# Mutating a nanobody against an Acinetobacter helix-turn-helix domain protein

The target, a helix-turn-helix domain protein from Acinetobacter: MSSSNTEQLKAYLSKMTIEERKAFAKACLTTLGNLQQIIYVNKKCGAALAIRIDKESEGKVPCDELCPDVDFDYVRSQALTA

The starting nanobody, numbered sequentially along its chain: EVQLVESGGGVVQPGRSLRLSCAASGFTISDYYMHWVRQAPGKGLEWIGNINPVGRAGYNPSLKSLVTISRDDSTNTLYLQMNSLRAEDTAIYYCARAVRYVALLSAGDFDSWGKGTLVTVSS

A model of the two together, with the target as the first chain:
């Protein structure tokens, strides 16, 4: 099974102008070129970037899909067990 | 107005299964990370799991084999299926909508909560 899924990121960006895409990438602390490599060249999306993309897209591009190697479920389970 | 209403709680015998519902209104549940959280008597909150906007559920590793989260977008309803219930599953069960949910959950990460539904697992 594919370990990552970039289709949500691709669809999210496709609704934007080039300038909006550049602004989105900047908000995620990356570049549009890097996002394009993740979508089209299968470049690995790191955990920090995946989290920023999820946040800036308001969950429309879930980090669990972009970066499945990270155990986000474990992290979430620890955040509330105090 | 955003509302979350949990139902399906009650007294059940150990070993039984129970399905909880969370009826949502005022927003579309598939636009948000939706979560189930519980609080046992005298304990803190425990994250059960979530379902993301694309329909993938994630679970607390300690509960993963016992619970299933699903949602029905046509009725705007979130579900929690619990199997093989034990006394330690006695708790108030809440559904919650996240505003910010990517990193660690912290105070204020949930912007809407239901009032909860009590599940008591008792002989």

All structures and binding effects were computed rather than measured.

## Design 1: Arg31, Leu54 and Phe56

With arginine in place of Asp31, leucine in place of Val54 and phenylalanine in place of Arg56, the binder was predicted to bind less readily. Its Asp31 and Arg56 had formed salt bridges with target Lys60 and Asp64, respectively. Losing those charge pairs may have hurt, but no reliable structure emerged to check this. The starting sequence remained the template for further mutations.

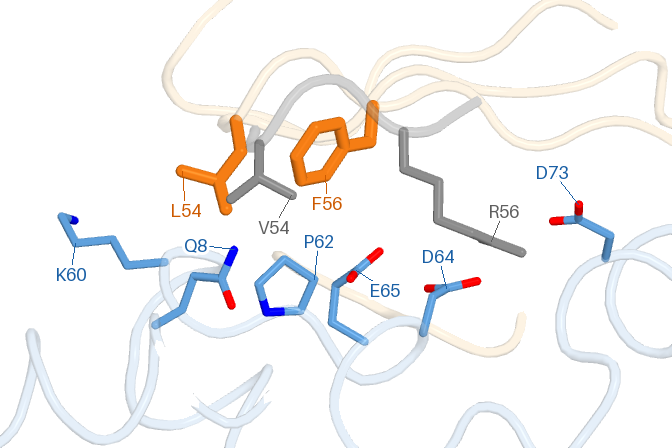
Leucine in place of Val54 and phenylalanine in place of Arg56 near target Pro62 and Asp64, with old side chains gray, new ones orange and target residues blue. Each close-up shows one of several predicted models, with close polar atoms joined by dashes; a bond that most other predictions lack is treated as absent in the text.

## Design 2: Leu103 and Leu110

The predicted effect of leucine in place of both Ala103 and Phe110 was that binding became neither stronger nor weaker. In the binder's third binding loop, CDR3, Leu103 rested against target Ile51, which alanine had only grazed, while Leu110 lost phenylalanine's contact with target Leu80. Gain and loss may have cancelled, and the template was kept.

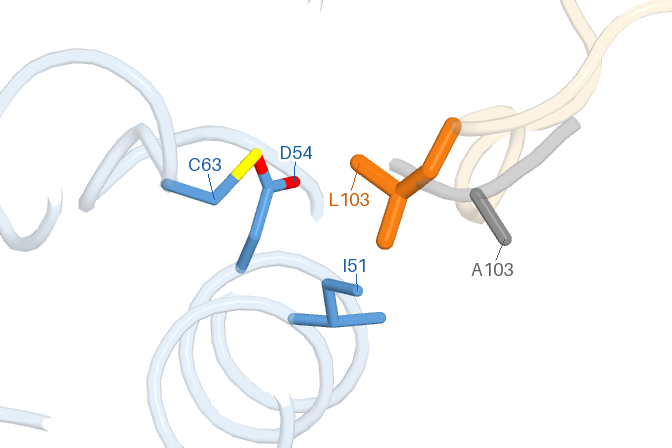
Leucine in place of Ala103, beside target Ile51, Asp54 and Cys63.

## Design 3: Glu98 and Pro99

For the variant with glutamate in place of Ala98 and proline in place of Val99, computed affinity decreased relative to the template. Neither original CDR3 residue had touched the target consistently, and the new complex was too uncertain to interpret. Proline might have distorted the loop by restricting its backbone.

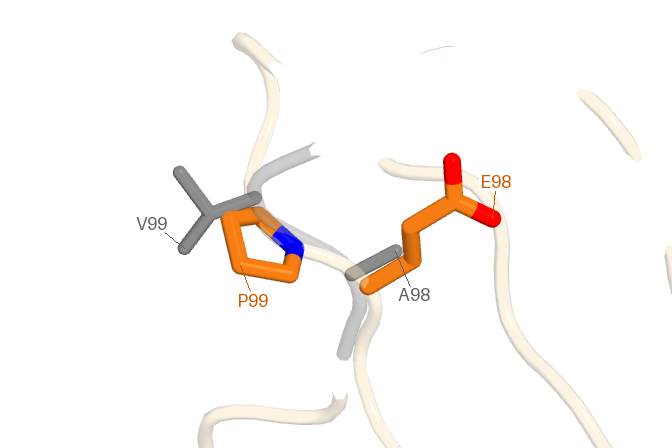
Glutamate in place of Ala98 and proline in place of Val99, with no target residue close enough to draw.

## Design 4: Tyr56 and Ala102

With tyrosine in place of Arg56 and alanine in place of Val102, predicted binding improved relative to the template. In CDR2, position 56 exchanged its salt bridge to target Asp64 for a hydrogen bond to target Gln8 and packing against target Glu65. A broad ring with a polar tip may suit this patch better than a flexible, charged chain. Binder residue 102 made no lasting contact in either form, and binder Asp31 lost its salt bridge. This design became the template.

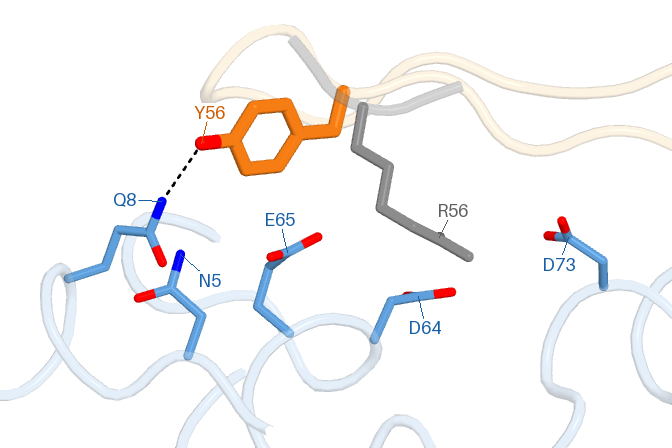
Tyrosine in place of Arg56, near target Gln8, Asp64 and Glu65.

## Design 5: Thr52 and Leu58

Threonine in place of Asn52 and leucine in place of Gly58 were predicted to impair binding severely. In CDR2, Asn52 had lain against target Pro62, and Gly58 had just reached target Asp73. No dependable pose resulted, so crowding by leucine, where glycine had no side chain, was only a possible explanation.

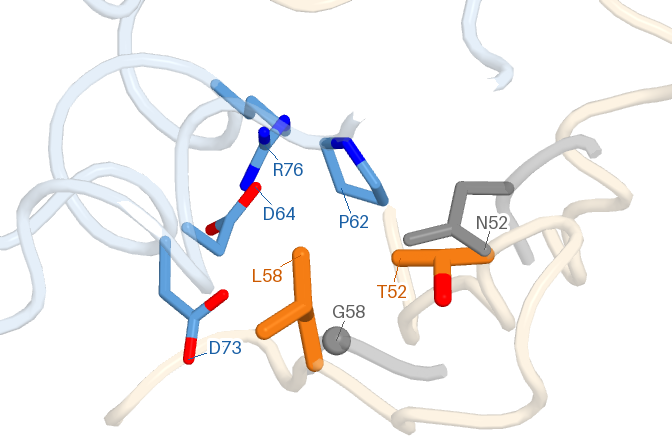
Threonine in place of Asn52 and leucine in place of Gly58, near target Pro62 and Asp73.

## Design 6: Leu57, Asn99 and Met103

Given leucine in place of Ala57, asparagine in place of Val99 and methionine in place of Ala103, the binder was expected to bind more readily. Ala103 had touched target Asp54 and made a backbone hydrogen bond to target Arg76. Methionine instead reached the target's hydrophobic Ile51, Phe72 and Val75. Covering that patch plausibly helped, although binder positions 57 and 99, still without stable contacts, could have contributed indirectly. All three mutations were carried forward.

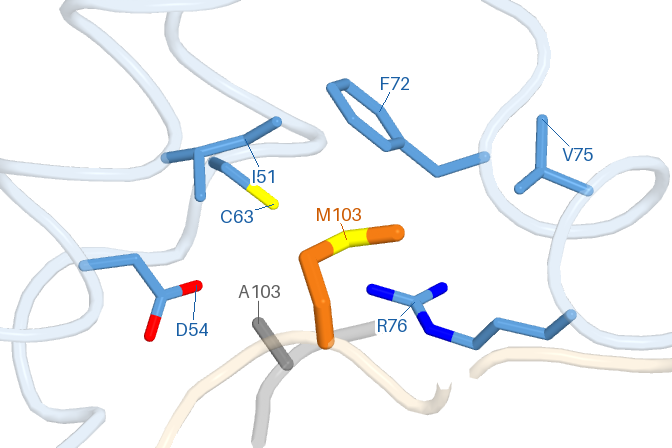
Methionine in place of Ala103, among target Ile51, Phe72 and Val75.

## Design 7: Tyr53, Asn56 and Glu102

The modelled effect of tyrosine in place of Pro53, asparagine in place of Tyr56 and glutamate in place of Ala102 was much weaker binding. The binder could not be placed with confidence. Its Tyr56 had covered target Pro62, Asp64 and Glu65, probably too wide a span for asparagine. Its Ala102 had touched target Asp54, which might repel glutamate.

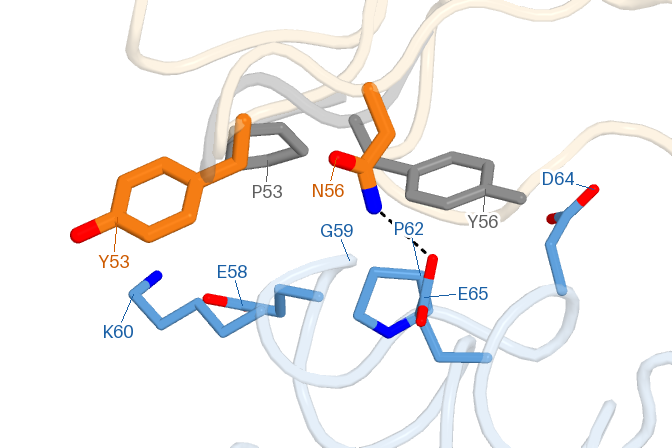
Tyrosine in place of Pro53 and asparagine in place of Tyr56, near target Gly59, Pro62 and Asp64.

## Design 8: Arg56 and Leu103

The variant with arginine in place of Tyr56 and leucine in place of Met103 had lower predicted affinity than the template. Arginine formed salt bridges with target Asp64 and Asp73, but approached the target's positive Arg76 and gave up packing against its Pro62 and Glu65. Leucine kept target Ile51 but lost Phe72 and Val75. The new charge pairs apparently could not cover these costs.

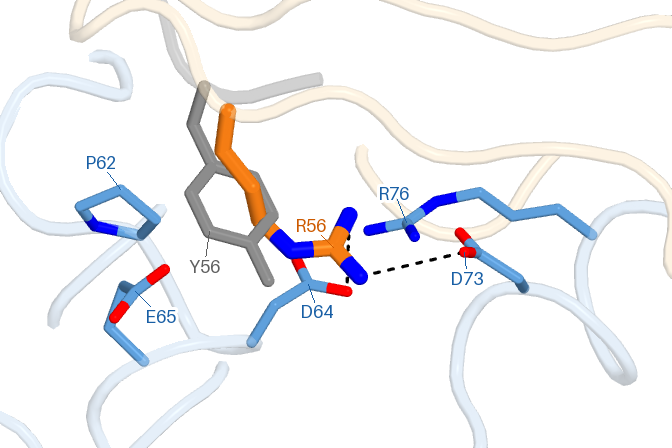
Arginine in place of Tyr56, near target Asp64, Asp73 and Arg76.

## Design 9: Gln98, Arg101 and Leu110

With glutamine in place of Ala98, arginine in place of Tyr101 and leucine in place of Phe110, computed binding improved over the template. The contacts did not readily explain this. Binder Gln98 made no steady contact, while Arg101 and Leu110 only brushed target Lys55 and Leu80, where the aromatic rings had packed. Elsewhere, binder Val54 gained contact with target Gln8. The template took on all three mutations.

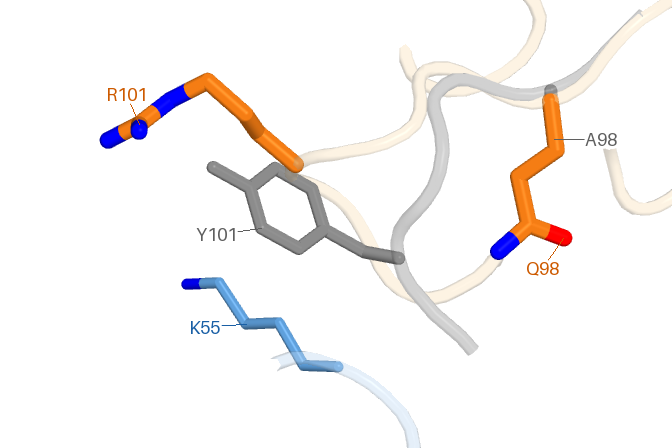
Arginine in place of Tyr101 and glutamine in place of Ala98, with target Lys55 and the old binder overlaid on the new pose.

## Design 10: Gln52 and Met53

Glutamine in place of Asn52 and methionine in place of Pro53 were expected to impair binding. Asn52 had hydrogen-bonded to the backbone of target Gly59, whereas the longer glutamine bonded to target Asp64. Methionine added contact with target Lys60, but binder Val54 lost its hold on target Lys60 and Pro62. Longer side chains seemed to disturb the close fit of CDR2.

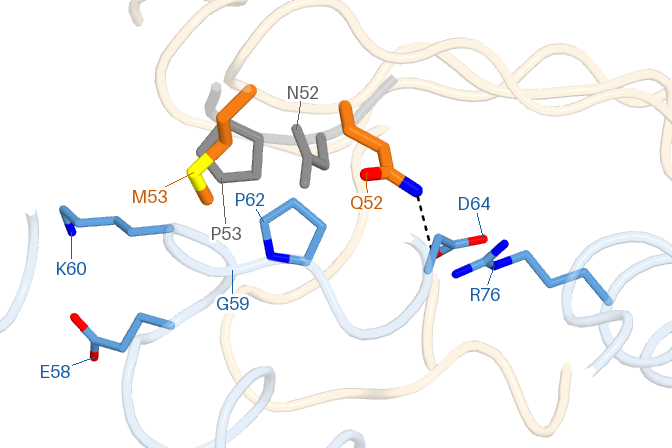
Glutamine in place of Asn52 and methionine in place of Pro53, near target Gly59, Lys60 and Asp64.

## Design 11: Tyr100 and Phe107

Carrying tyrosine in place of Arg100 and phenylalanine in place of Ala107, the binder was predicted to bind less readily. Tyrosine still lay against target Glu58 but could not replace arginine's salt bridge to it. That loss may have outweighed phenylalanine's fuller contact with target Leu80.

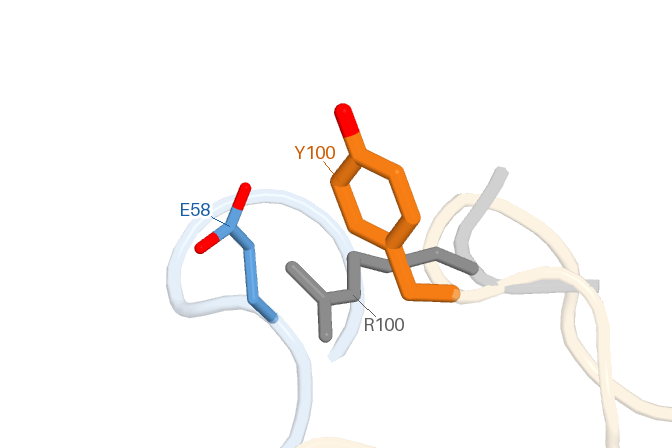
Tyrosine in place of Arg100, beside target Glu58.

## Design 12: Asn109 and Gly111

The expected effect of asparagine in place of Asp109 and glycine in place of Asp111 was stronger binding. Neither CDR3 position engaged the target steadily, before or after, but binder Arg101 gained packing against target Glu58, as did binder Leu105 against target Leu80. Removing negative charges may have eased repulsion from the target's acidic face, or let the loop settle differently. This design became the template.

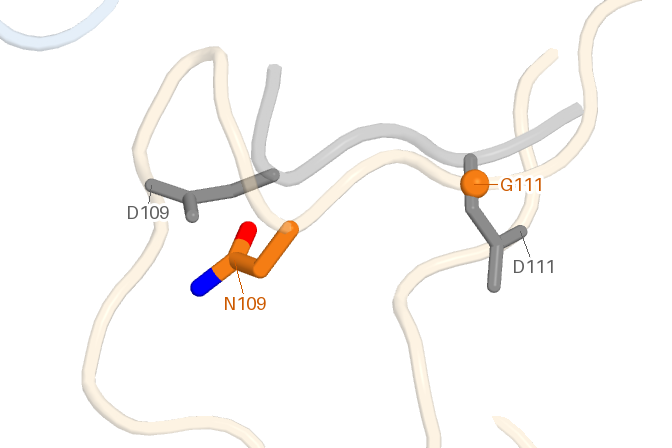
Asparagine in place of Asp109 and glycine in place of Asp111, with no target residue near enough to show.

## Design 13: Leu53, Ser101 and Trp104

In the variant with leucine in place of Pro53, serine in place of Arg101 and tryptophan in place of Leu104, modelled affinity fell far below the template's. Arg101 had packed against target Lys55 and Glu58 and formed a salt bridge with target Glu56; short, neutral serine kept little of this. Tryptophan traded target Phe72 for Val75. Leucine reached target Lys60 while binder Val54 lost it, so both loops may have suffered.

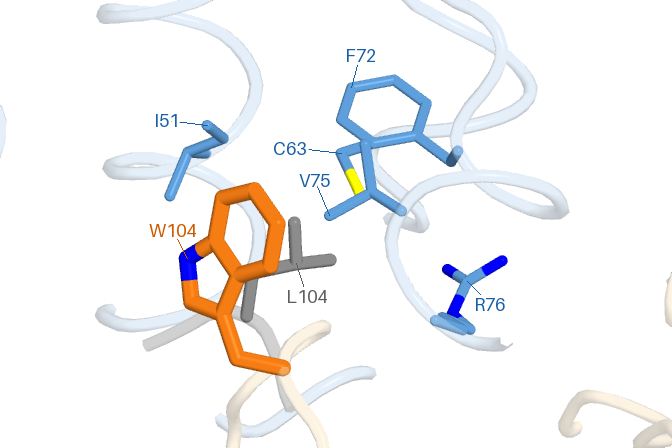
Tryptophan in place of Leu104, near target Ile51, Phe72 and Val75.

## Design 14: Met52, Arg59 and Tyr105

With methionine in place of Asn52, arginine in place of Tyr59 and tyrosine in place of Leu105, predicted binding deteriorated sharply. Binder position 59 kept its backbone hydrogen bond to target Asp73, but methionine lost asparagine's bond to target Gly59. Binder Tyr105 retained target Arg76 while losing Ala79 and Leu80, suggesting that leucine fitted this helical surface better.

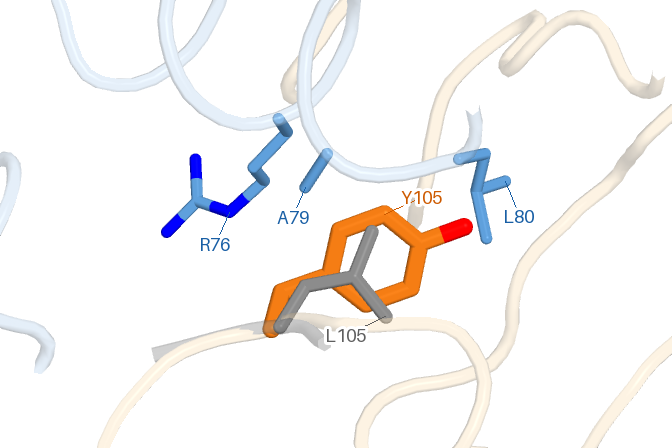
Tyrosine in place of Leu105, beside target Arg76, Ala79 and Leu80.

## Design 15: Tyr101 and Leu103

Tyrosine in place of Arg101 and leucine in place of Met103 were predicted to impair binding. Tyrosine lay across target Ile51, Asp54 and Lys55, while position 103 moved from target Ile51 and Lys55 to Phe72 and Val75. This rearranged packing apparently did not compensate for the lost salt bridge to target Glu56.

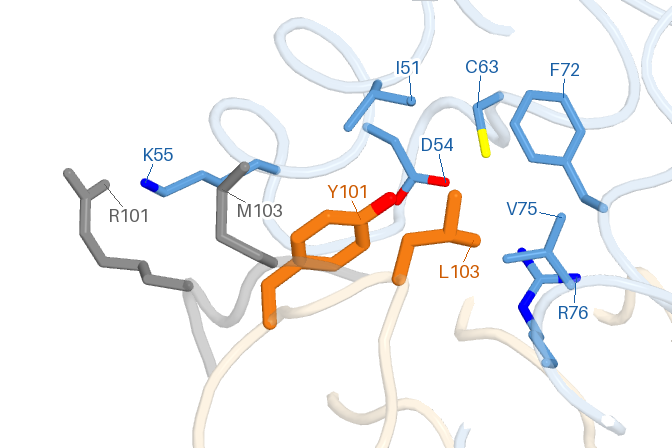
Tyrosine in place of Arg101 and leucine in place of Met103, near target Ile51, Lys55 and Phe72, with the old binder overlaid on the new pose.

## Design 16: His59, His104 and Phe110

With histidine in place of both Tyr59 and Leu104, and phenylalanine in place of Leu110, the binder was expected to bind far less readily. Its positions 59 and 110 kept their contacts. The more polar His104 left target Ile51 and Phe72 to hydrogen-bond with target Arg76, and binder Leu105 moved onto the vacated patch, abandoning target Ala79 and Leu80. The neighboring leucines seemed to work best with each on its own patch.

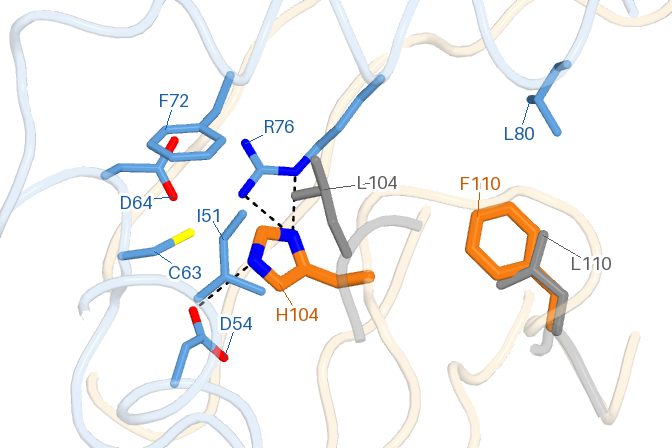
Histidine in place of Leu104 and phenylalanine in place of Leu110, with target Ile51, Phe72, Arg76 and Leu80.

## Design 17: Arg56 and Tyr101

The computed effect of arginine in place of Tyr56 and tyrosine in place of Arg101 was much weaker binding. Binder Arg56 again paired with target Asp64 and Asp73 close to target Arg76, and the salt bridge to target Glu56 disappeared. The binder also shifted, and its Asn52 and Pro53 lost target Gly59. New hydrogen bonds from binder Tyr33 apparently did not offset these losses.

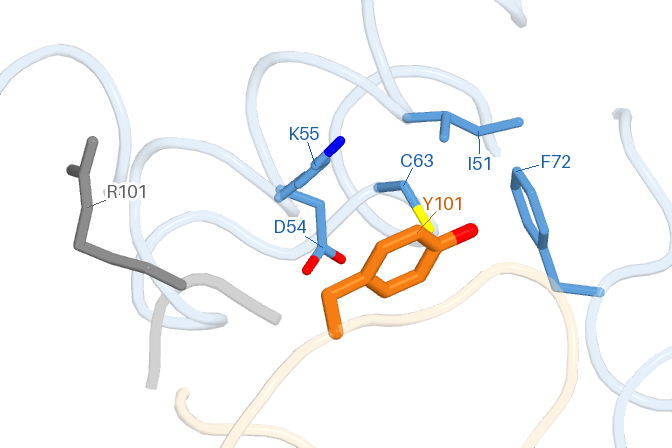
Tyrosine in place of Arg101, near target Ile51, Asp54 and Lys55, with the old binder overlaid on the new pose.

## Design 18: Glu31, Phe33 and Arg56

For the variant with glutamate in place of Asp31, phenylalanine in place of Tyr33 and arginine in place of Tyr56, predicted affinity dropped steeply. In CDR1, position 31 lost only a marginal contact, but phenylalanine, lacking a hydroxyl, lost the hydrogen bond and packing with target Asp54. Arginine paired with target Asp64 but left its Pro62 and Glu65. Either of the tyrosine losses could have been costly.

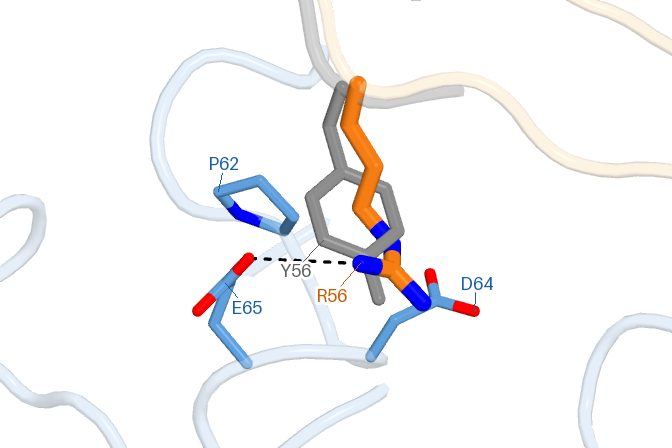
Arginine in place of Tyr56, beside target Pro62, Asp64 and Glu65.

## Design 19: Ser53 and Arg56

With serine in place of Pro53 and arginine in place of Tyr56, modelled binding deteriorated relative to the template. Serine hydrogen-bonded to the backbone of target Gly59, but binder Asn52 lost its own bond there. Arginine's salt bridges again came with reduced packing and proximity to target Arg76, probably a poor exchange.

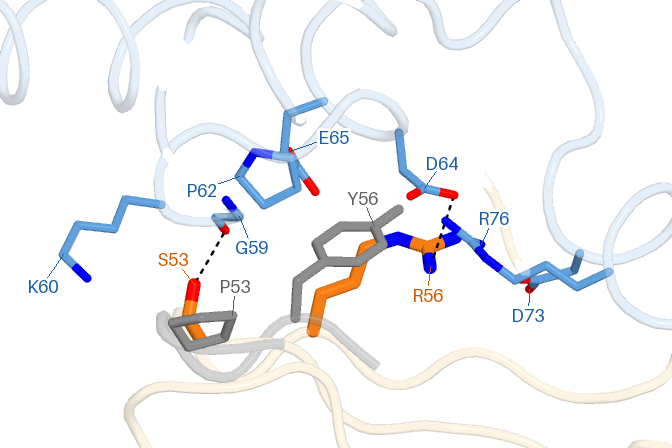
Serine in place of Pro53 and arginine in place of Tyr56, near target Gly59, Asp64, Asp73 and Arg76.

## The resulting nanobody

Design 12 was the best overall, with a confidently modelled interface and far better predicted binding than the start. It combined Tyr56 and Ala102 from design 4; Leu57, Asn99 and Met103 from design 6; Gln98, Arg101 and Leu110 from design 9; and its own Asn109 and Gly111.

Its sequence: EVQLVESGGGVVQPGRSLRLSCAASGFTISDYYMHWVRQAPGKGLEWIGNINPVGYLGYNPSLKSLVTISRDDSTNTLYLQMNSLRAEDTAIYYCARQNRRAMLLSAGNLGSWGKGTLVTVSS

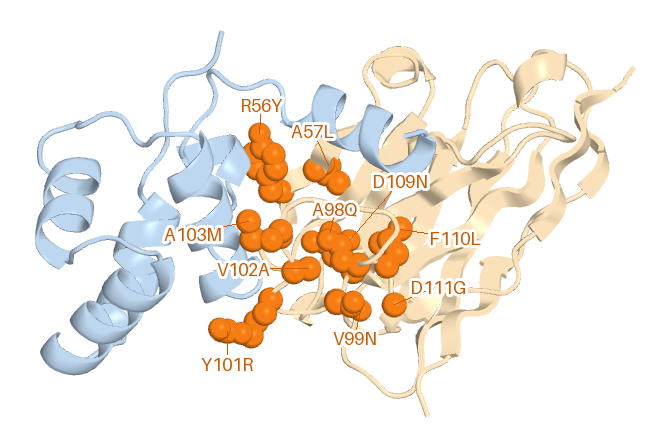
The whole final complex, with the target pale blue, the binder pale orange and side chains that differ from the start as orange spheres.

## What this target wants from a binder

Because mutations always came in groups, preferences at single positions were inferences. In CDR3, the predictions favored nonaromatic hydrophobic side chains against the target's helices: Met103 on target Ile51 and Lys55, Leu104 on target Ile51 and Phe72, and Leu105 on target Arg76, Ala79 and Leu80. They also favored arginines at binder positions 100 and 101, beside target Glu58 and Glu56, and uncharged residues at binder positions 109 and 111.

In the other loops, the predictions favored Tyr33 for its hydrogen bond to target Asp54, compact Asn52 and Pro53 against target Gly59, and Tyr56 across target Pro62, Asp64 and Glu65. The binder's framework also carried part of the interface, with Val37, Leu45, Trp47, Asn60 and Pro61 lining the target helix from Asp73 to Leu80, though no alternatives were tried there.

The predictions argued against longer side chains at binder positions 52 and 53, replacing the leucines at 104 and 105 with aromatic rings, and restoring arginine at 56. Every design that restored that arginine gained a salt bridge there, yet was predicted to bind more weakly.